Student: A phenylalanine on one of the target's strands stands out at this site, offering a binder a flat, greasy surface. The target is a DUF3800 domain-containing protein from a Pseudomonadota bacterium, possibly just one domain of it.

Target sequence: MIRNITVYLDDAGNESENVIRCGFIVTENDNGEETCHNDLIDQSEYSSLNDLVLDIAGIFKVNRRDILVNA

Starting 90-residue minibinder: NKYKNNFKALIEALKNGEEIHLDDIDLFLNVAAQAELSEDEVRKKLKDQYGLSDSEVEEYLERFKKKAKLFERSKGKGKKLKALKKKKSQ

Co-folded model of the target and the binder:
């Protein structure tokens, strides 16, 4: 079971742009073990932070309350 | 909100005392945690901006504390991960 997720945004699309790109995703399971998912959504671009969070929640089957987006 | 799609700008705006309003309360708590707002500041914003009851505020405040803890653990990690991605893509 995944306990929480930290999403690190890609710098390339995170300025005055209206496009958000995920750089890295780190999941932590119930045992505290972390897994880095570099390639799951590497090419995905989002029009909003909410869309990104919803997509991550759906992919990993977690509630959005357990997702941290890290600047 | 003119900063809606710029996460770093949202954090800086909140640090500077600007009013930000996000439809997603959990995303707002994420921004607040990285802006390093105090529990009292977050409690006030939950009441004033989201109109929550005292019991609802305490529930969301617990979520804020979790996000703040995760953020503290993640400091420096993003730099290392970005460096690894750069190396892999070469």
């Amino acid at each position: 079971m995944i306990r929480n997720i930290t999403v690190y945004l890609d710098d390339a699309g995170n300025e005055s742009e209206n496009v958000i790109r995920c750089g890295f995703i780190v999941t932590e399971n119930d045992n505290g073990e972390e897994t880095c998912h570099n390639d799951l959504i590497d090419q995905s671009e989002y029009s909003s932070l909410n869309d990104l969070v919803l997509d991550i929640a759906g992919i990993f089957k977690v509630n959005r309350r357990d997702i941290l987006v890290n600047a | 909100n003119k900063y809606k799609n710029n996460f770093k700008a949202l954090i800086e705006a909140l640090k500077n005392g600007e009013e930000i309003h996000l439809d997603d309360i959990d995303l707002f708590l994420n921004v607040a945690a990285q802006a390093e707002l105090s529990e009292d500041e977050v409690r006030k914003k939950l009441k004033d901006q989201y109109g929550l009851s005292d019991s609802e505020v305490e529930e969301y405040l617990e979520r804020f504390k979790k996000k703040a803890k995760l953020f503290e653990r993640s400091k420096g990690k993003g730099k290392k991960l970005k460096a690894l991605k750069k190396k892999k893509s070469q």

Tutor: That ring is the target's F24. All structures and binding outcomes here come from computer prediction, not measurement. Each variant is compared with the template, the best design so far.

Student: What does N30V+K77L do to the binder?

Tutor: It ranks lower and cannot be placed reliably on the target. In the template, N30 on helix 2 hydrogen-bonds to the backbone of target V69, and K77 on helix 5 forms a salt bridge with target E34. Greasy side chains can do neither, though either loss could be responsible.

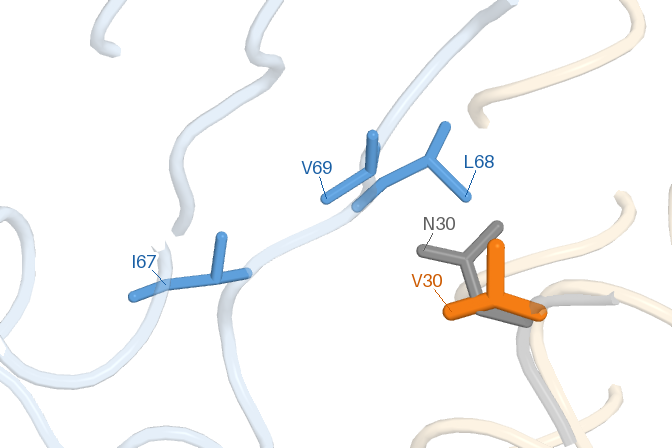
N30V beside target I67, L68 and V69, with the old side chain gray, the new one orange and the target's residues blue. Throughout, dashed lines are the polar contacts of just the one model drawn; some don't hold up in repeat predictions, and the text doesn't count them.

Student: And K67R+R73I, both on helix 4?

Tutor: The pair underperforms in silico. R67 keeps the lysine's hydrogen bond to the backbone of target I67 and adds one to that of R64. But I73 gives up the arginine's salt bridges with target E28 and E34, which may outweigh that gain.

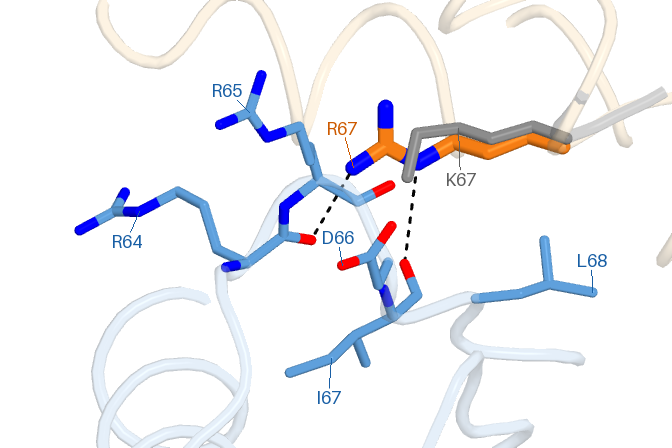
K67R with target R64 through L68.

Student: How does Q34N+S74T fare?

Tutor: It ranks higher and becomes the template. N34 on helix 2 still hydrogen-bonds to the backbone of target V69 and A71, and T74 on helix 4 still bonds to target N70. Binder F71 now also rests against N70. A shorter amide and a branched hydroxyl side chain may hold the same bonds more snugly, but their contributions cannot be separated.

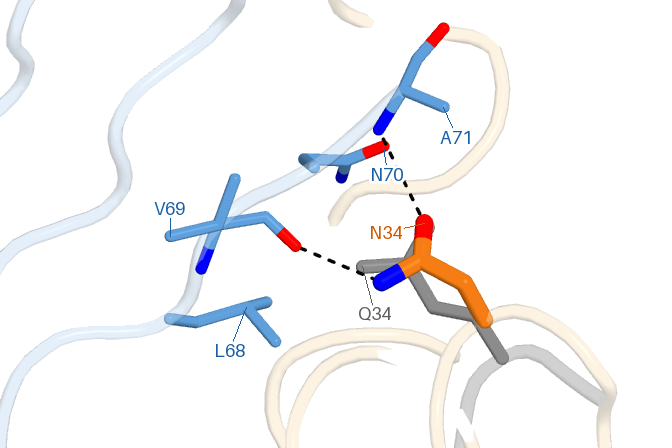
Q34N with target L68 through A71.

Student: What about F7L+F71M+K85P?

Tutor: The predicted effect is negative. L7 on helix 1 meets target L9, L49, V69 and A71 as the phenylalanine does, and M71 stays against target L68 and N70. P85 loses the lysine's contact with target F24, and binder K82 loses its salt bridge to target D11. Proline may disturb helix 5, though the smaller or more flexible replacements elsewhere could also matter.

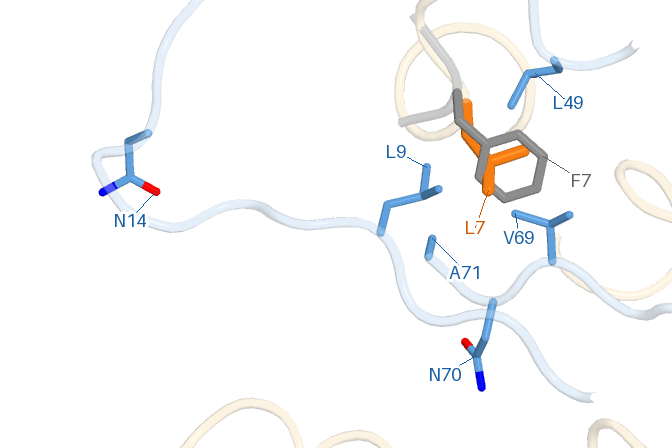
F7L among target L9, L49, V69 and A71.

Student: And L27E+A33S, on helix 2?

Tutor: That ranks lower. Binder L27 lies against target L49, whereas E27 only grazes L49, N50 and R64. Position 33 just brushes target L68 either way. The likelier cost is trading a hydrophobic contact for a carboxylate, which prefers water.

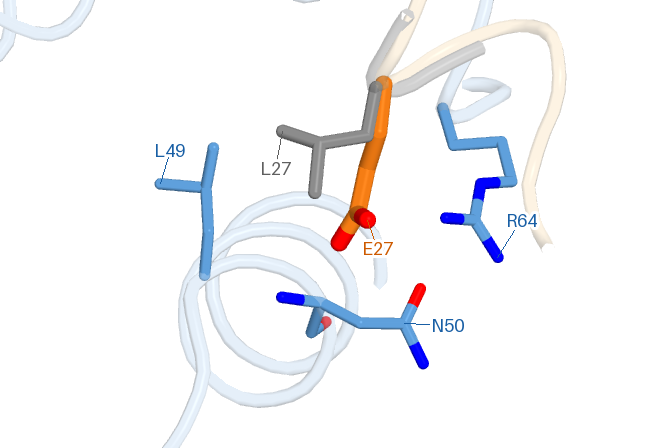
L27E near target L49, N50 and R64.

Student: Does D23R alone matter?

Tutor: Its predicted effect is neutral, so the template stays. Neither side chain at this binder loop position holds a lasting contact with the target, which probably explains why reversing the charge is tolerated.

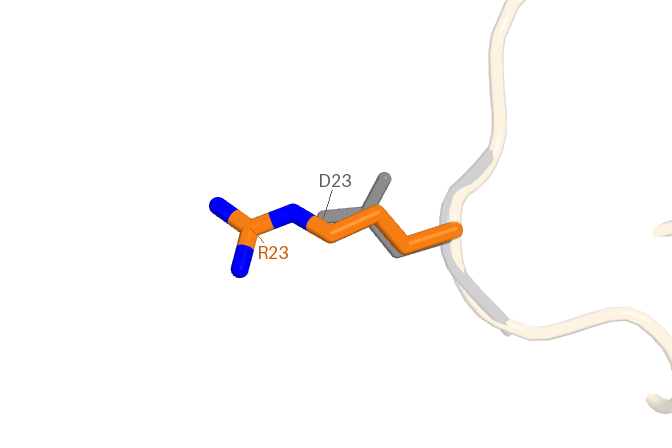
D23R, with no target residue near enough to draw.

Student: What happens with K8L+K82Y+K85R?

Tutor: It underperforms badly in silico, with no dependable binding arrangement. In the template, K8 on helix 1 touches target N14, K82 and K85 lie against target F24, and K82 pairs with target D11. The variant removes the charges at 8 and 82, but without a trustworthy structure no single change can be blamed.

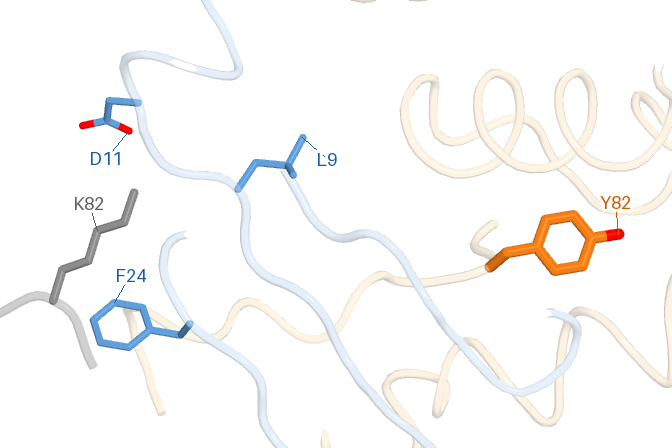
K82Y near target L9, D11 and F24, with the variant superimposed on the template's pose.

Student: And K85H by itself?

Tutor: It ranks about level and is not kept. The histidine leaves target F24 and only skims G23 and N38, while binder K82 loses its bridge to target D11. Those particular contacts therefore seem dispensable in this template.

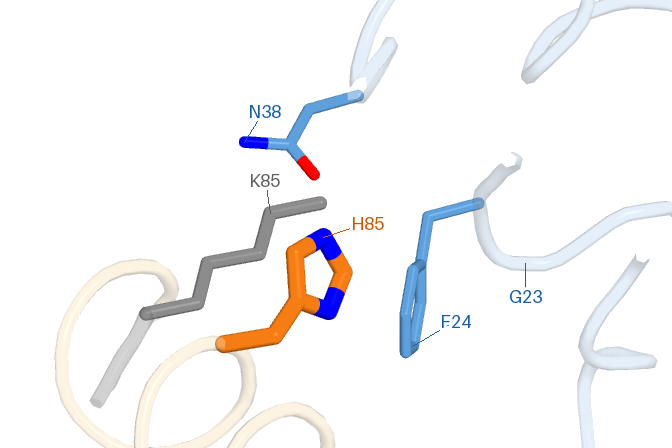
K85H near target G23, F24 and N38.

Student: How about F7L+A33E?

Tutor: The predicted effect is negative. Again L7 keeps the phenylalanine's hydrophobic neighbours, and E33, like alanine, hardly reaches target L68. Binder D26 loses contact with target R64. Leucine may fill the patch less well, but it is never changed alone, so that remains a guess.

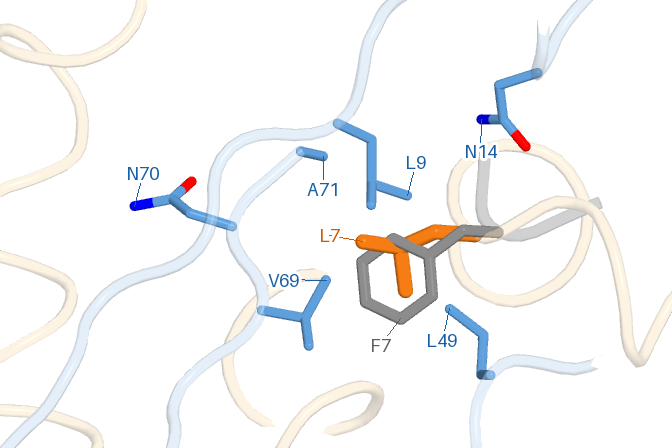
F7L with target L9, L49, V69 and A71.

Student: What does F7Y+N34Q give?

Tutor: A variant that ranks lower. Y7 keeps the hydrophobic contacts and adds a hydrogen bond to the backbone of target V69, and Q34 retains the asparagine's backbone bonds. However, binder N30 loses its hold on V69. The added hydroxyl or the longer amide may crowd it out, so a new bond need not be a net gain.

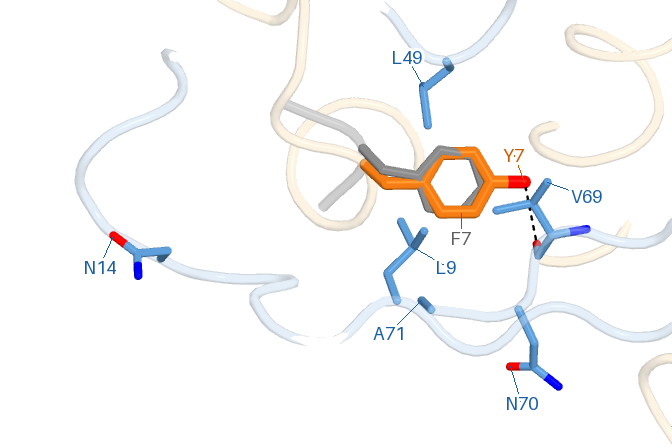
F7Y among target L9, L49, V69 and A71.

Student: And L27K alone?

Tutor: The predicted effect is strongly negative, and the binder has no reliable placement. This isolates the leucine that lies against target L49. Lysine would bring a charge to that greasy contact, near the likewise positive target R64. Together with the glutamate variant, it suggests that this spot wants a hydrophobic side chain rather than either charge.

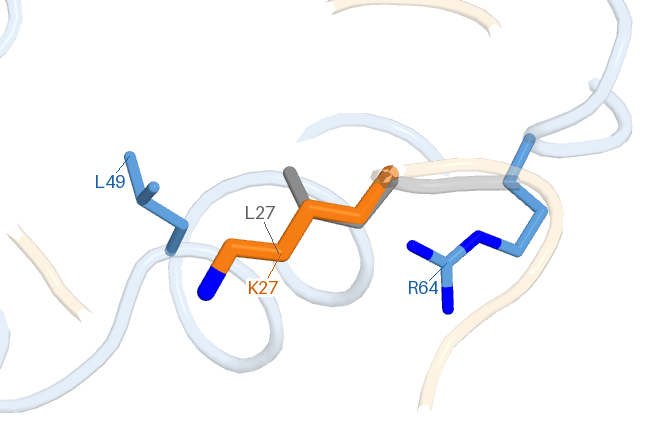
L27K near target L49 and R64, with the variant overlaid on the template's pose.

Student: What about F71M+T74Y+K82Y?

Tutor: It underperforms in silico. M71 keeps the phenylalanine's neighbours. Y74 abandons the hydrogen bond to target N70 for contacts with T6, V26 and E34. Y82 swaps target D11 and F24 for D10 and G23, and binder L70 loses touch with target L68. The bulky rings find new partners, but perhaps at the expense of the existing fit.

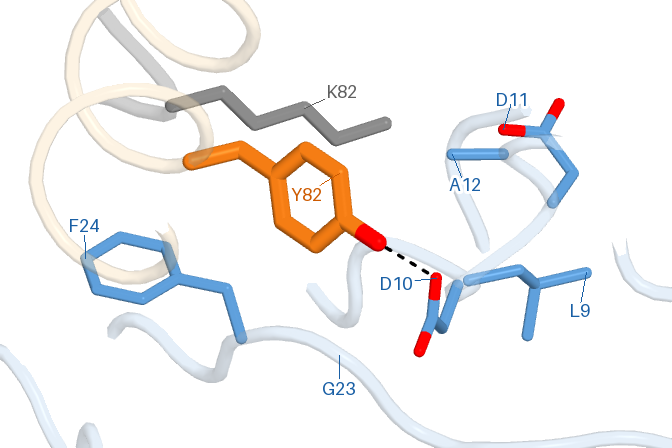
K82Y with target D10, D11, G23 and F24.

Student: How does R63E do?

Tutor: It ranks about the same and is not adopted. Binder R63 on helix 4 sits against target R65, positive beside positive. Glutamate removes that pairing and keeps the contact, but forms no salt bridge. The apparent repulsion seems to cost little.

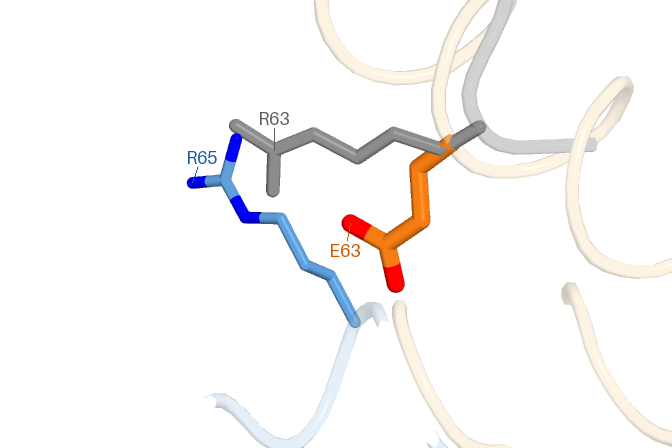
R63E beside target R65.

Student: And D24S+F71Y+K85R?

Tutor: This outperforms the template in silico and replaces it. S24, in a loop, hydrogen-bonds to target R64 where aspartate makes a salt bridge. Y71 stays against target L68 and N70. R85 keeps the contact with target F24 and adds a hydrogen bond to the backbone of G23. Arginine suits an aromatic ring beside a backbone carbonyl, but the gain belongs to the set: K85R also appears in the much lower-ranking variant with K8L and K82Y.

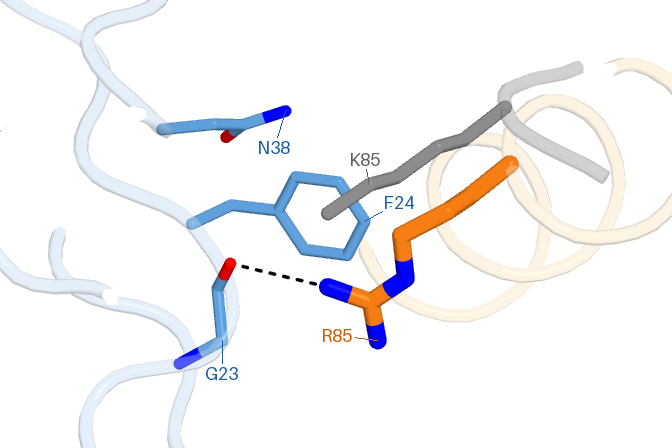
K85R with target G23, F24 and N38.

Student: What does R63Y do?

Tutor: The predicted effect is neutral, and R63 stays. Tyrosine also rests against target R65, while binder N5 gains contacts with target S48 and L49. Positive, negative and aromatic side chains fare alike, so position 63 appears permissive.

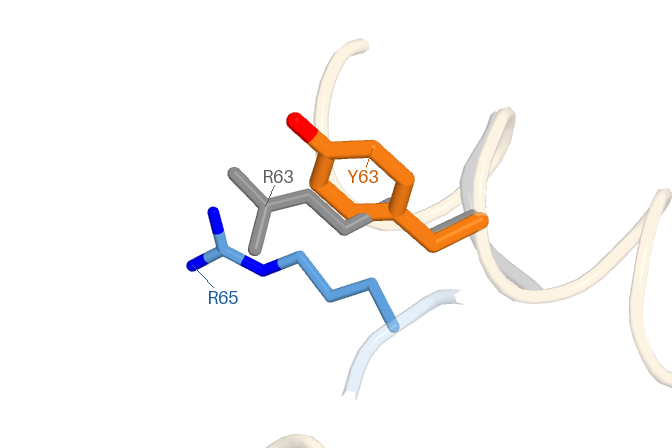
R63Y beside target R65.

Student: And F7M?

Tutor: It matches the template in silico without replacing it. Methionine covers target L9, L49, V69 and A71, losing only a contact with N70. An aromatic ring is apparently not required when a long, flexible hydrophobic chain covers the patch.

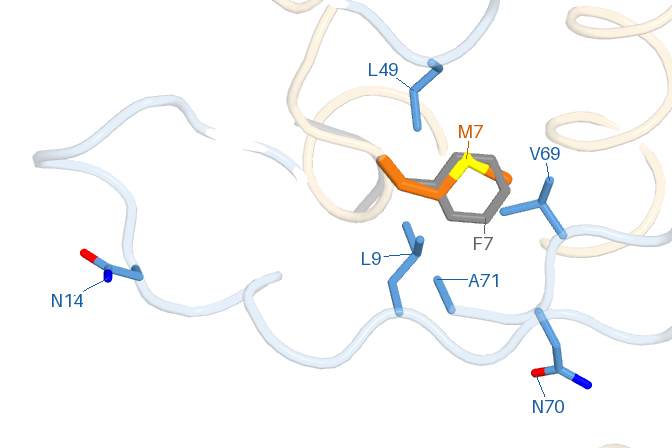
F7M among target L9, L49, V69 and A71.

Student: How does Q49V fare in the binder?

Tutor: The predicted effect is positive, and it joins the template. Neither glutamine nor valine at this helix 3 position keeps any contact with the target, so the interface does not explain the gain. An effect on the binder's own fold is possible.

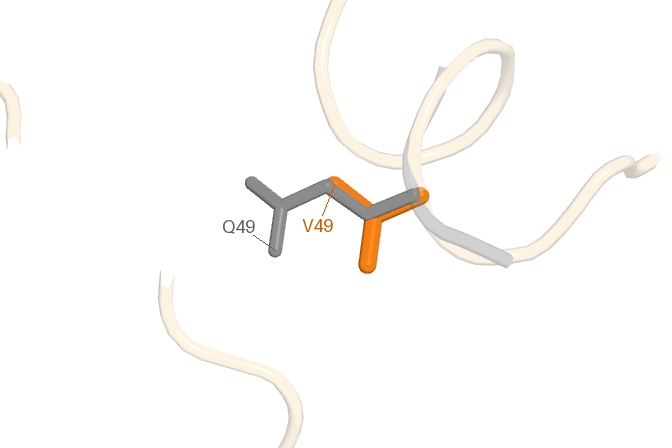
Q49V, with no target residue close enough to show.

Student: What about N30E+R85F?

Tutor: It ranks far lower. E30 is still modelled with a hydrogen bond to the backbone of target V69, but loses L68. F85 touches target F24, C36 and N38, but cannot bond to G23. Binder S24 and D26 both lose their polar links to target R64. A carboxylate is generally a poorer partner for a strand edge than an amide, which both donates and accepts hydrogen bonds, though either change may contribute.

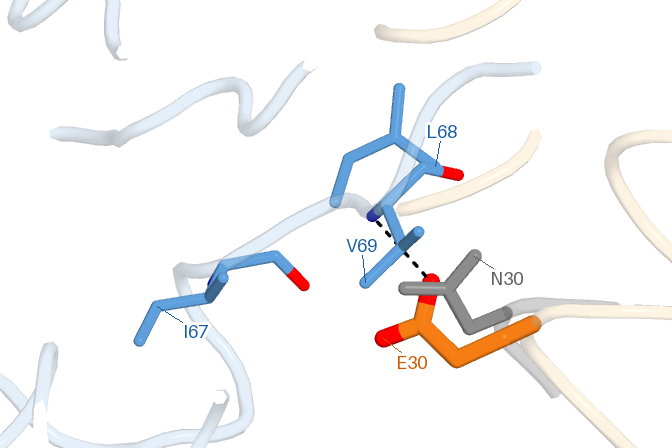
N30E beside target I67, L68 and V69.

Student: And K2P+D23R+K67Q?

Tutor: That underperforms in silico. Loop positions 2 and 23 stay clear of the target, and Q67 keeps the lysine's bonds to the backbone of target R65 and I67. Binder N30 gains a bond to target R64, but S24 and D26 lose theirs, which may be the cost. D23R alone is neutral in an earlier template, so the other changes or the combination are more suspect.

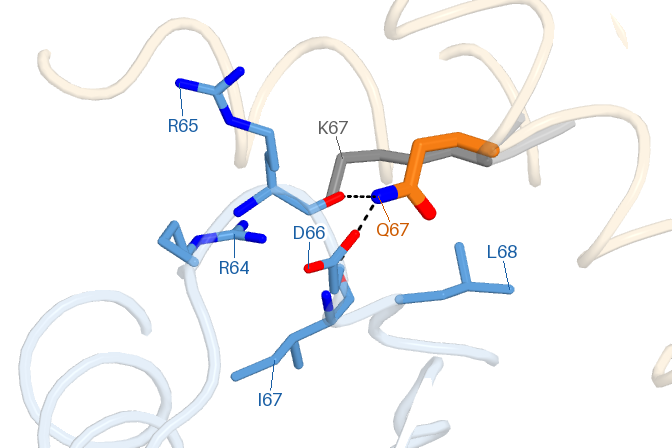
K67Q with target R64 through L68.

Student: Which design is best overall?

Tutor: The one carrying D24S+Q34N+Q49V+F71Y+S74T+K85R. It ranks far higher than the start, with a confidently predicted interface.

Final sequence: NKYKNNFKALIEALKNGEEIHLDSIDLFLNVAANAELSEDEVRKKLKDVYGLSDSEVEEYLERFKKKAKLYERTKGKGKKLKALRKKKSQ

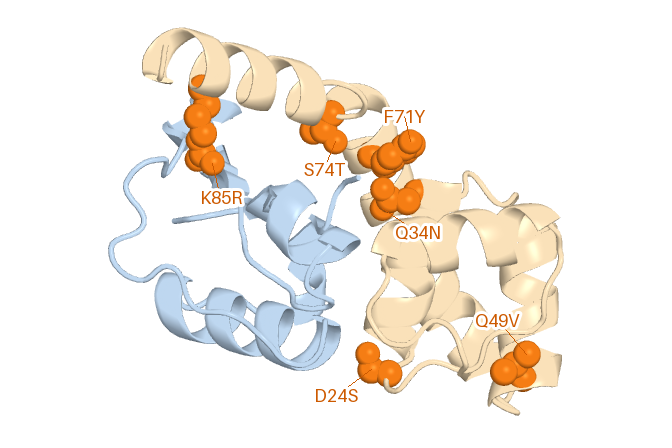
The whole final complex, with the target pale blue, the binder pale orange and side chains that differ from the start as orange spheres.

Student: So what does this target want from a binder?

Tutor: The predictions favor hydrophobic cover for the target's L9, L49 and V69 patch: phenylalanine or methionine at binder position 7 and, most clearly, leucine at 27. Along target I67 to A71, they favor hydrogen bonding from binder N30, N34, K67 and T74, with L70 and Y71 resting on target L68.

Around that core, the best design holds target R64 with S24 and D26, pairs R73 with target E28, and covers target F24 with L81, K82 and R85. Most of those preferences come from combined changes or retained contacts, so they are less certain. Binder positions 23 and 63 look tolerant.

The predictions argue most firmly against charge at binder position 27. More tentatively, they disfavor replacing N30, removing the charge at 73, putting tyrosine at 74 or 82 or proline at 85, and loosening the hold on target R64.